# Fitting a helical minibinder to a Crp/Fnr family regulator

The surface covered by this 90-residue minibinder spans strands and helices of a Crp/Fnr family transcriptional regulator from Flavobacteriales. Phenylalanines and methionines make much of it hydrophobic, with charged and polar side chains alongside. The binder meets it with its second, third and fourth helices.

Target sequence: MLLKRKDTLFREDEKAVNLYFLTDGEIKIYNTDSEGKEFLIEKVSHFKFLGEPPFLLGERYPANSVIISDTAEIFRFSNEHFKQFMTENPDMLLKFTNEIARKAYNKTMKLKSIVHQNPHERILNFLKNYKRSNNLELTEKCIIEVTRKEMANSTGLAIETVIRTVKKMEREQKIELINHKILF

Starting binder sequence: MSEEERDREILEEALRKLEEYLERFSPVEAFKEARRALGKIPSRMAAQLILAFALLLGEAKREAEEGGDENEKIREAIDEFKEWVRRLLR

All structures and outcomes here are computational predictions, with no experimental measurement behind them. Each candidate is made from, and compared with, the best design so far, called the incumbent. Residues belong to the binder unless marked as the target's.

## 1. p.Phe31Ile

With p.Phe31Ile in helix 2, the candidate is about level with the starting design by the score. Phe31 rests against target Thr23, Phe47 and Phe75, whereas isoleucine finds no lasting partner. Elsewhere, Leu57 gains contact with target Phe21. The ring appears dispensable, but the starting design remains the incumbent.

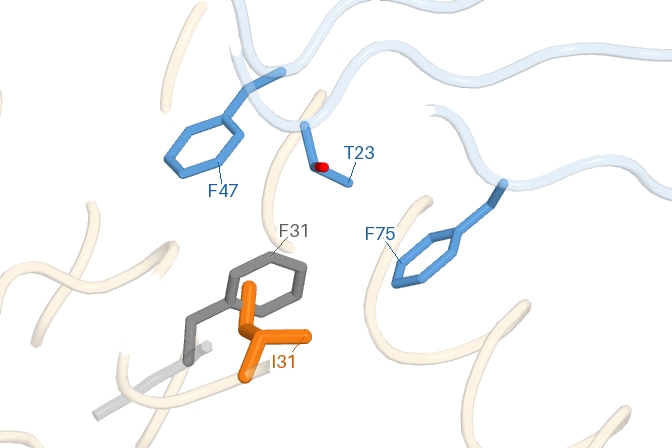
The p.Phe31Ile site, with the old side chain gray, the new one orange, and target Thr23, Phe47 and Phe75 blue. Only one of the repeated predictions is pictured each time, with dashes for its possible hydrogen bonds; the text follows the consensus of the predictions, so the two can differ.

## 2. p.Arg44Asp and p.Leu51Tyr

Combining p.Arg44Asp and p.Leu51Tyr in helix 3 gives a poorer predicted binder. Aspartate loses arginine's hydrogen bond to target Gln84, and Gln48 loses its bond to target Glu88. Tyrosine keeps leucine's contacts with target Phe77, Phe82 and Phe85, but exchanges target Phe49 for His81. Lost hydrogen bonds or a bulky, more polar ring in this hydrophobic cluster could be responsible.

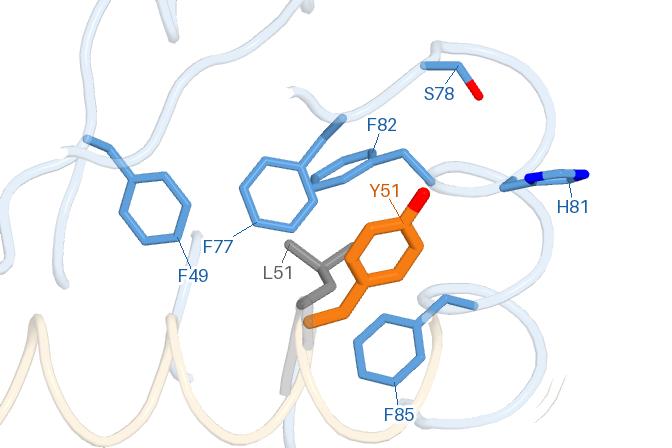
The p.Leu51Tyr site among target Phe49, Phe77, His81, Phe82 and Phe85.

## 3. p.Trp84Asp

The helix 4 replacement p.Trp84Asp is inferior by the score. Tryptophan lies against target Phe85, Asn89 and Met92 and hydrogen-bonds to that asparagine. Aspartate only grazes target Met92, and the salt bridge from Arg87 to target Asp91 disappears. A small carboxylate probably cannot cover this largely nonpolar patch as the broad indole does.

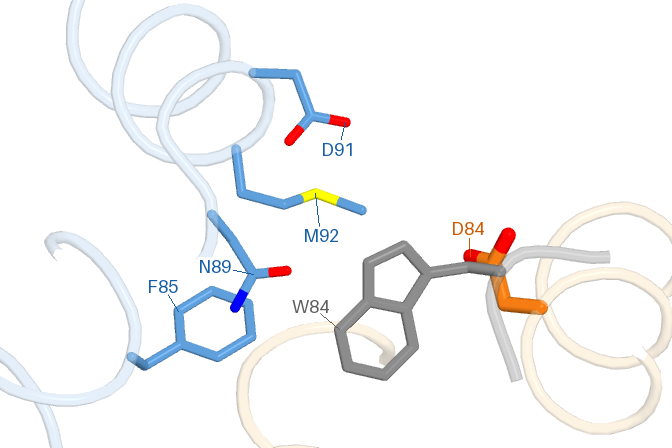
The p.Trp84Asp site beside target Phe85, Asn89, Asp91 and Met92.

## 4. p.Phe31Tyr and p.Leu55Trp

Together, p.Phe31Tyr and p.Leu55Trp make a far poorer predicted binder. Of phenylalanine's partners, Tyr31 keeps only target Phe47. In helix 3, Trp55 retains target Met92 and Phe96 but trades target Lys95 for Phe49, while neighbouring Leu56 loses target Met92. Since position 31 tolerated losing its contacts earlier, crowding by tryptophan is a plausible cause, though neither replacement is tested alone.

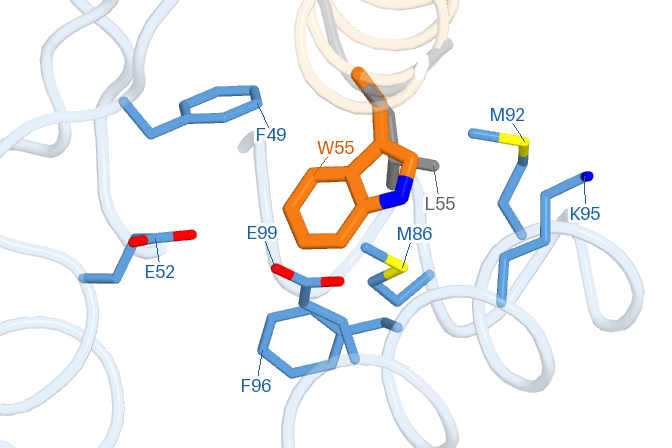
The p.Leu55Trp site with target Phe49, Met92, Lys95 and Phe96.

## 5. p.Arg35Leu

In helix 2, p.Arg35Leu yields a better predicted binder, which becomes the incumbent. Arginine forms a salt bridge with target Glu73 and leans on target Phe75. Leucine keeps the ring contact and adds target Thr23, while Arg36 takes over the salt bridge. The gain may come from placing a nonpolar side chain on the strands while a neighbour satisfies the charge.

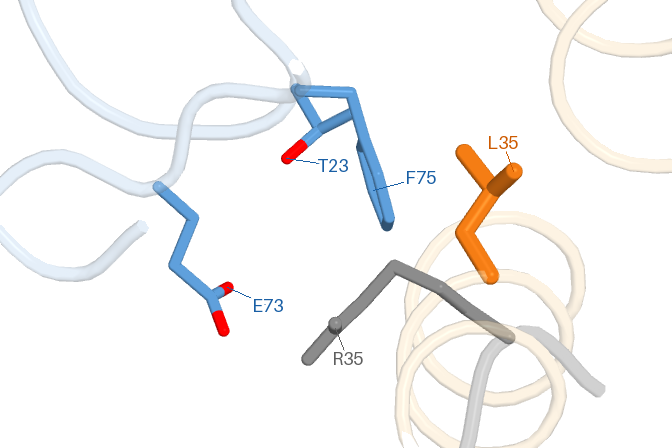
The p.Arg35Leu site facing target Thr23, Glu73 and Phe75.

## 6. p.Ala47Gln and p.Leu57Trp

The helix 3 pair p.Ala47Gln and p.Leu57Trp is inferior to the new incumbent by the score. Glutamine hydrogen-bonds to target His81, which alanine hardly reaches. Tryptophan keeps leucine's contact with target Phe47 but loses target Phe21, and Lys32 loses its salt bridge to target Asp24. The added bulk may disturb how helix 2 sits, outweighing the new bond.

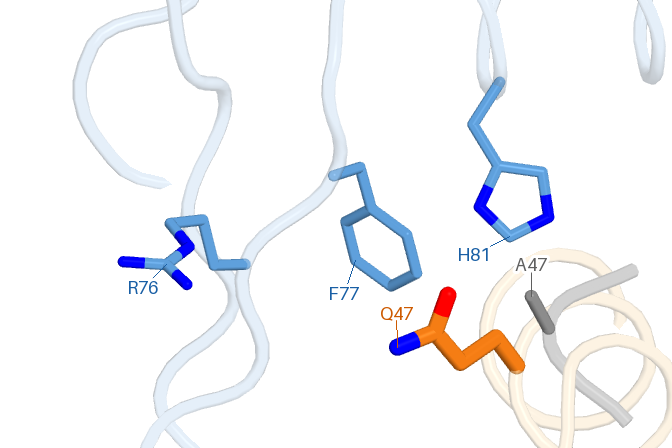
The p.Ala47Gln site near target Arg76, Phe77 and His81.

## 7. p.Gln48Ile and p.Lys61Ser

Introducing p.Gln48Ile and p.Lys61Ser into helix 3 produces a poorer predicted binder. The positions still touch target Phe85 and Phe47, respectively, but their hydrogen bonds to target Glu88 and His46 are gone. Isoleucine has no polar group, and serine is probably too short to substitute for lysine. Either loss could matter.

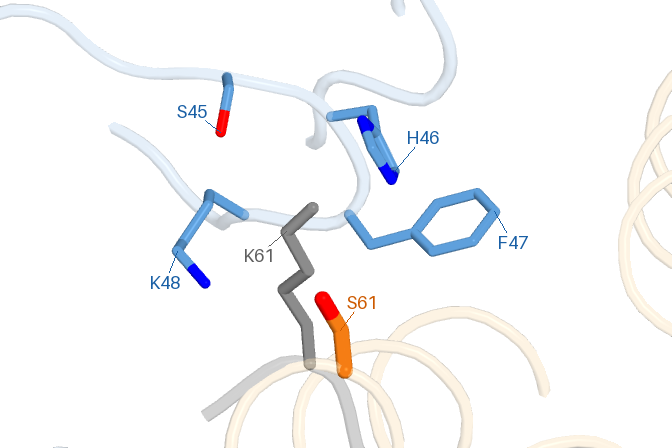
The p.Lys61Ser site alongside target Ser45, His46, Phe47 and Lys48.

## 8. p.Lys32Gln and p.Leu51Met

The candidate carrying p.Lys32Gln and p.Leu51Met is comparable by the score, so the incumbent stays. In helix 2, glutamine exchanges lysine's salt bridge with target Asp24 for a hydrogen bond to the backbone of target Thr23. Methionine keeps target Phe77, Phe82 and Phe85 but loses target Phe49 and His81. Each position retains its polar or hydrophobic character, which may explain the tolerance.

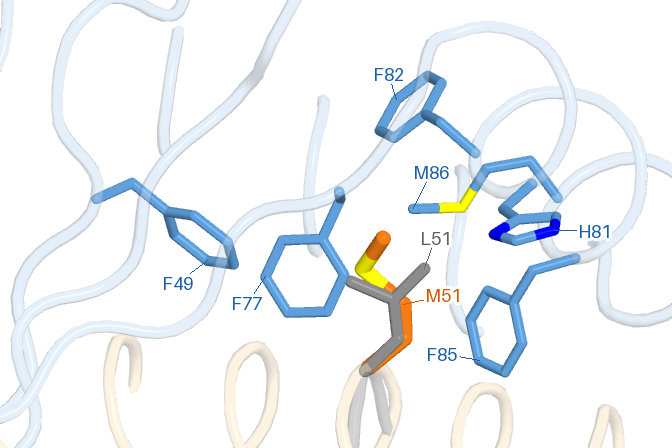
The p.Leu51Met site among target Phe49, Phe77, His81, Phe82, Phe85 and Met86.

## 9. p.Glu59Met

On its own, p.Glu59Met in helix 3 gives a similar predicted binder and is not kept. Glutamate pairs with target Lys95 but also sits near the negative charge of target Glu99. Methionine touches both without a charge, so removing an attraction and a repulsion may roughly cancel.

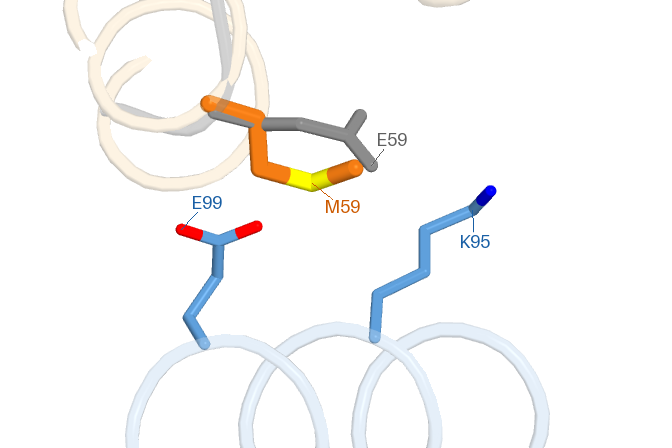
The p.Glu59Met site with target Lys95 and Glu99.

## 10. p.Ala54Leu and p.Arg62Gln

With p.Ala54Leu and p.Arg62Gln, both in helix 3, the candidate is inferior by the score. Alanine fits against target Phe21 and Phe49; leucine loses the latter and reaches target Phe75 and Phe77. Glutamine gives up arginine's salt bridge to target Glu99, although Glu66 gains one with target Arg102. Limited room at position 54 or the lost charge at 62 could explain the decline.

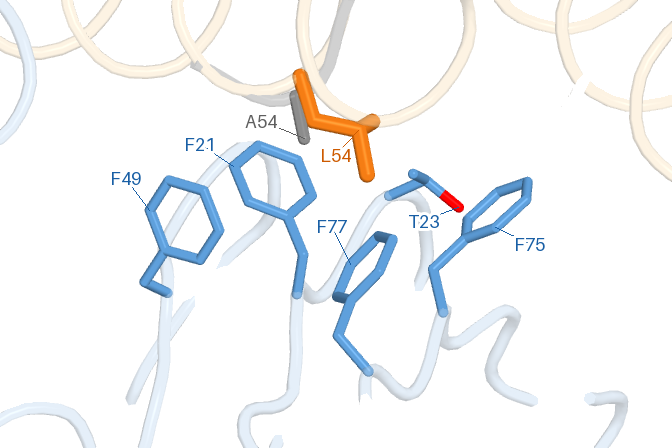
The p.Ala54Leu site against target Phe21, Thr23, Phe49, Phe75 and Phe77.

## 11. p.Leu55Ile and p.Ile74Val

The pair p.Leu55Ile and p.Ile74Val is superior by the score, and both replacements enter the incumbent. Like leucine, Ile55 contacts target Phe49, Phe85, Met86 and Met92, but it exchanges target Phe96 for Lys95. In helix 4, the shorter Val74 only brushes target Phe47, on which isoleucine rested. These small shifts do not clearly explain the gain.

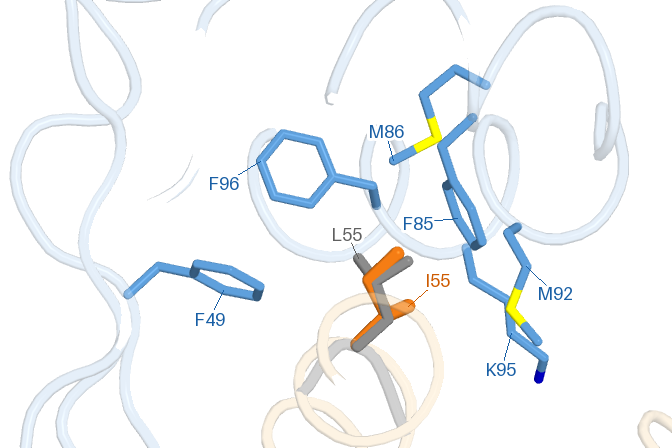
The p.Leu55Ile site among target Phe49, Phe85, Met86, Met92, Lys95 and Phe96.

## 12. p.Glu33Arg

The charge reversal p.Glu33Arg in helix 2 leaves the score essentially unchanged and is not retained. Neither side chain makes a persistent contact with the target, which probably explains the indifference, although Val74 settles back onto target Phe47.

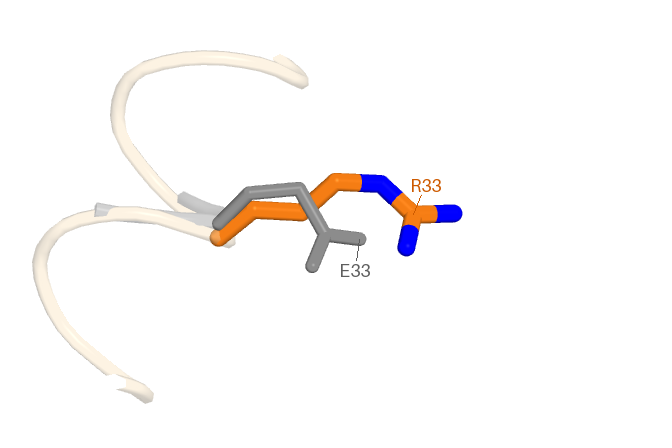
The p.Glu33Arg site, with no target residue near enough to draw.

## 13. p.Lys32Tyr and p.Glu66Asp

Pairing p.Lys32Tyr with p.Glu66Asp results in a poorer predicted binder. Tyrosine replaces the salt bridge to target Asp24 with a hydrogen bond, and touches target Thr23 instead of Phe47. In helix 3, the shorter Asp66 loses a marginal contact with target Arg102. Candidate 8 gave up the same salt bridge without penalty, so tyrosine's bulk or the change at 66 may matter more than the lost charge.

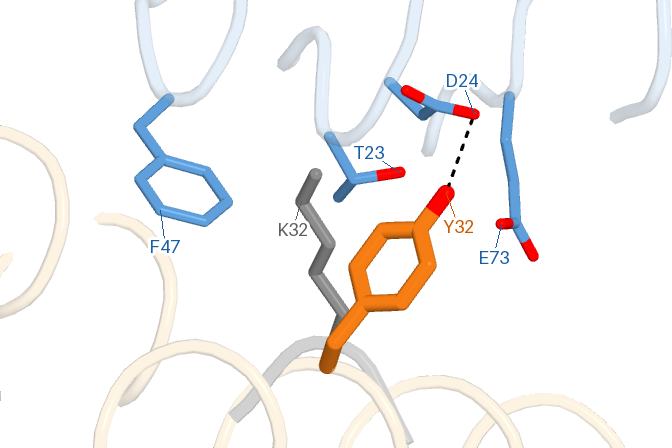
The p.Lys32Tyr site near target Thr23, Asp24, Phe47 and Glu73.

## 14. p.Leu51Met

Tested alone, p.Leu51Met is about equal to the incumbent by the score, and leucine stays. Methionine loses target Phe49 but preserves contact with target Phe77, His81, Phe82 and Phe85. As in candidate 8, this aromatic cluster seems to accept a flexible hydrophobic side chain of similar size.

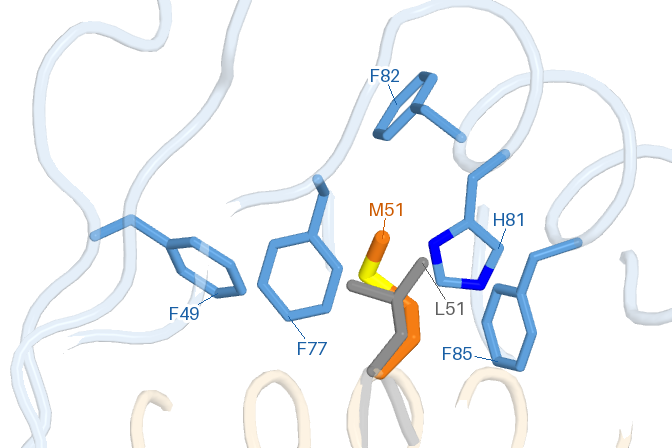
The p.Leu51Met site with target Phe49, Phe77, His81, Phe82 and Phe85.

## 15. p.Phe31Ala and p.Gln48Asp

The replacements p.Phe31Ala and p.Gln48Asp give a better predicted binder, and both are carried forward. By now Phe31 has no stable target contact, whereas alanine sits against target Phe47. Asp48 stays on target Phe85 and hydrogen-bonds to target His81 instead of Glu88, whose like charge remains close. Arg36 gains a salt bridge to target Asp24, while Trp84 loses its bond to target Asn89. A closer fit of helix 2, the new hydrogen bond, or both may account for the improvement.

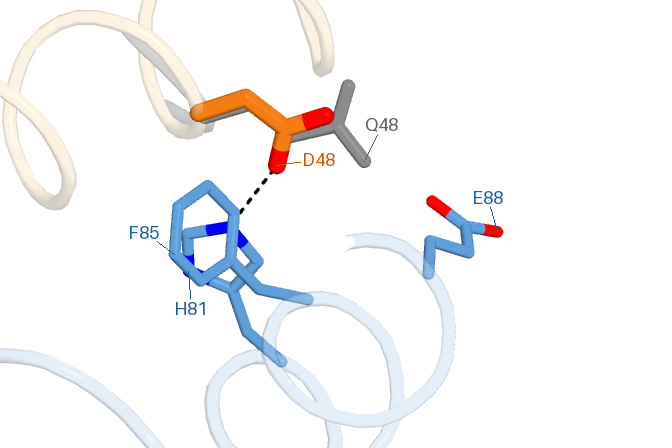
The p.Gln48Asp site facing target His81, Phe85 and Glu88.

## 16. p.Leu35Phe and p.Ala47Arg

With p.Leu35Phe and p.Ala47Arg, the candidate is a comparable predicted binder, and the incumbent stands. Phenylalanine keeps target Thr23 and Phe75 and adds target Phe21 and Phe47. Arginine, like alanine, only skims target Phe77 and His81. Touching more residues does not necessarily improve predicted binding.

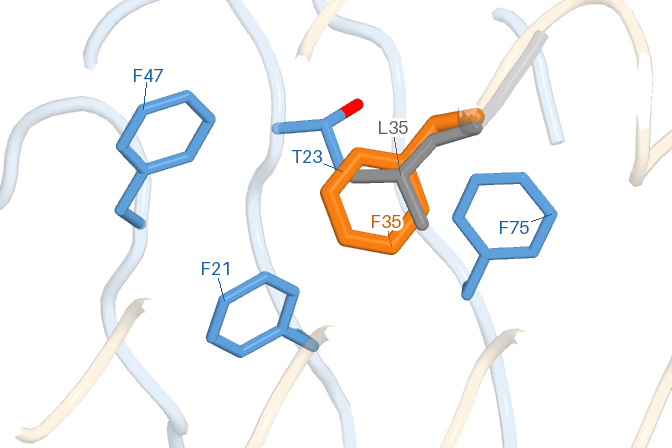
The p.Leu35Phe site against target Phe21, Thr23, Phe47 and Phe75.

## 17. p.Glu70His and p.Glu80Asp

In helix 4, p.Glu70His and p.Glu80Asp together make little difference to the score and are not kept. Histidine still touches target His46 but lacks glutamate's hydrogen bond, and Lys61 shifts its own bond to that target residue's backbone. Asp80 loses the salt bridge to target Lys95. These links appear expendable, perhaps because water competes for such polar groups.

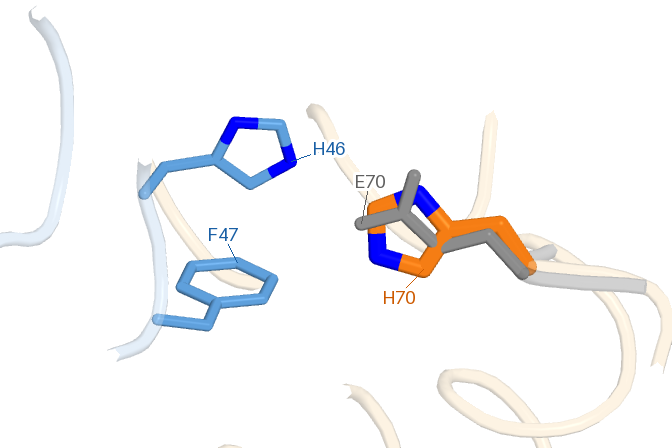
The p.Glu70His site beside target His46 and Phe47.

## 18. p.Ala54Tyr and p.Ile55Val

The adjacent replacements p.Ala54Tyr and p.Ile55Val are together inferior by the score. Tyrosine adds target Phe75 and Phe77 to alanine's contacts and hydrogen-bonds to target Thr23, while valine trades target Phe49 for Lys95. Meanwhile, Leu35 loses target Phe75 and Leu51 loses target His81. The large ring may displace its neighbours, though the smaller valine could also contribute.

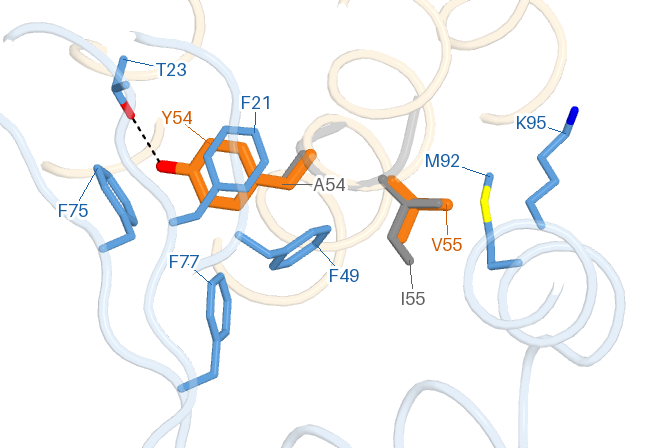
The p.Ala54Tyr and p.Ile55Val sites with target Phe21, Thr23, Phe49, Phe75, Phe77, Met92 and Lys95.

## The overall best and what the target wants

Candidate 15 is the overall best, a far better predicted binder than the start. It carries p.Phe31Ala, p.Arg35Leu, p.Gln48Asp, p.Leu55Ile and p.Ile74Val.

Final binder sequence: MSEEERDREILEEALRKLEEYLERFSPVEAAKEALRALGKIPSRMAADLILAFAILLGEAKREAEEGGDENEKVREAIDEFKEWVRRLLR

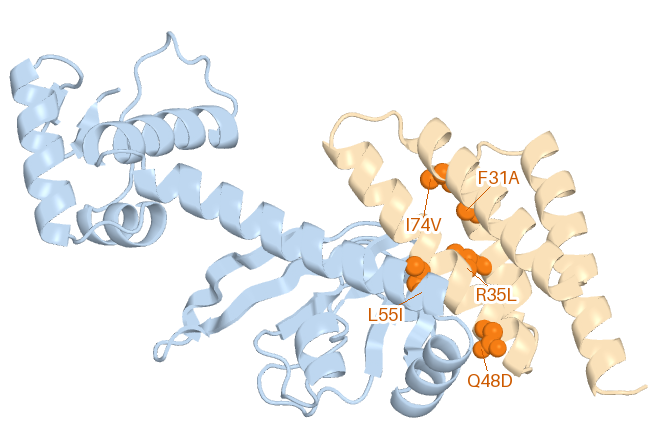
The whole final complex, with the target pale blue, the binder pale orange and side chains that differ from the start as orange spheres.

The predictions favor modestly sized hydrophobic side chains along helix 3. Leucine or methionine at 51 suits target Phe77, Phe82 and Phe85; alanine at 54 fits target Phe21 and Phe49; and isoleucine at 55 meets target Phe49, Met92 and Phe96. On the flanking helices, they favor a nonpolar residue at 35, over target Thr23 and Phe75, and tryptophan over aspartate at 84, against target Phe85 and Met92. These last two preferences rest on single replacements. Position 31 needs no aromatic ring.

Around this core, the favored design pairs Lys32 and Arg36 with target Asp24, Arg36 also with target Glu73, and Arg62 with target Glu99. Arg44, Asp48 and Lys61 hydrogen-bond to target Gln84, His81 and His46, respectively. Positions 33, 59, 70 and 80 tolerate the replacements tried.

The remaining cautions come from paired replacements and are therefore less certain. The predictions favor keeping long, basic side chains at 44, 61 and 62, and avoiding large aromatic rings at 32, 51, 54, 55 and 57, even though the target surface is itself rich in them.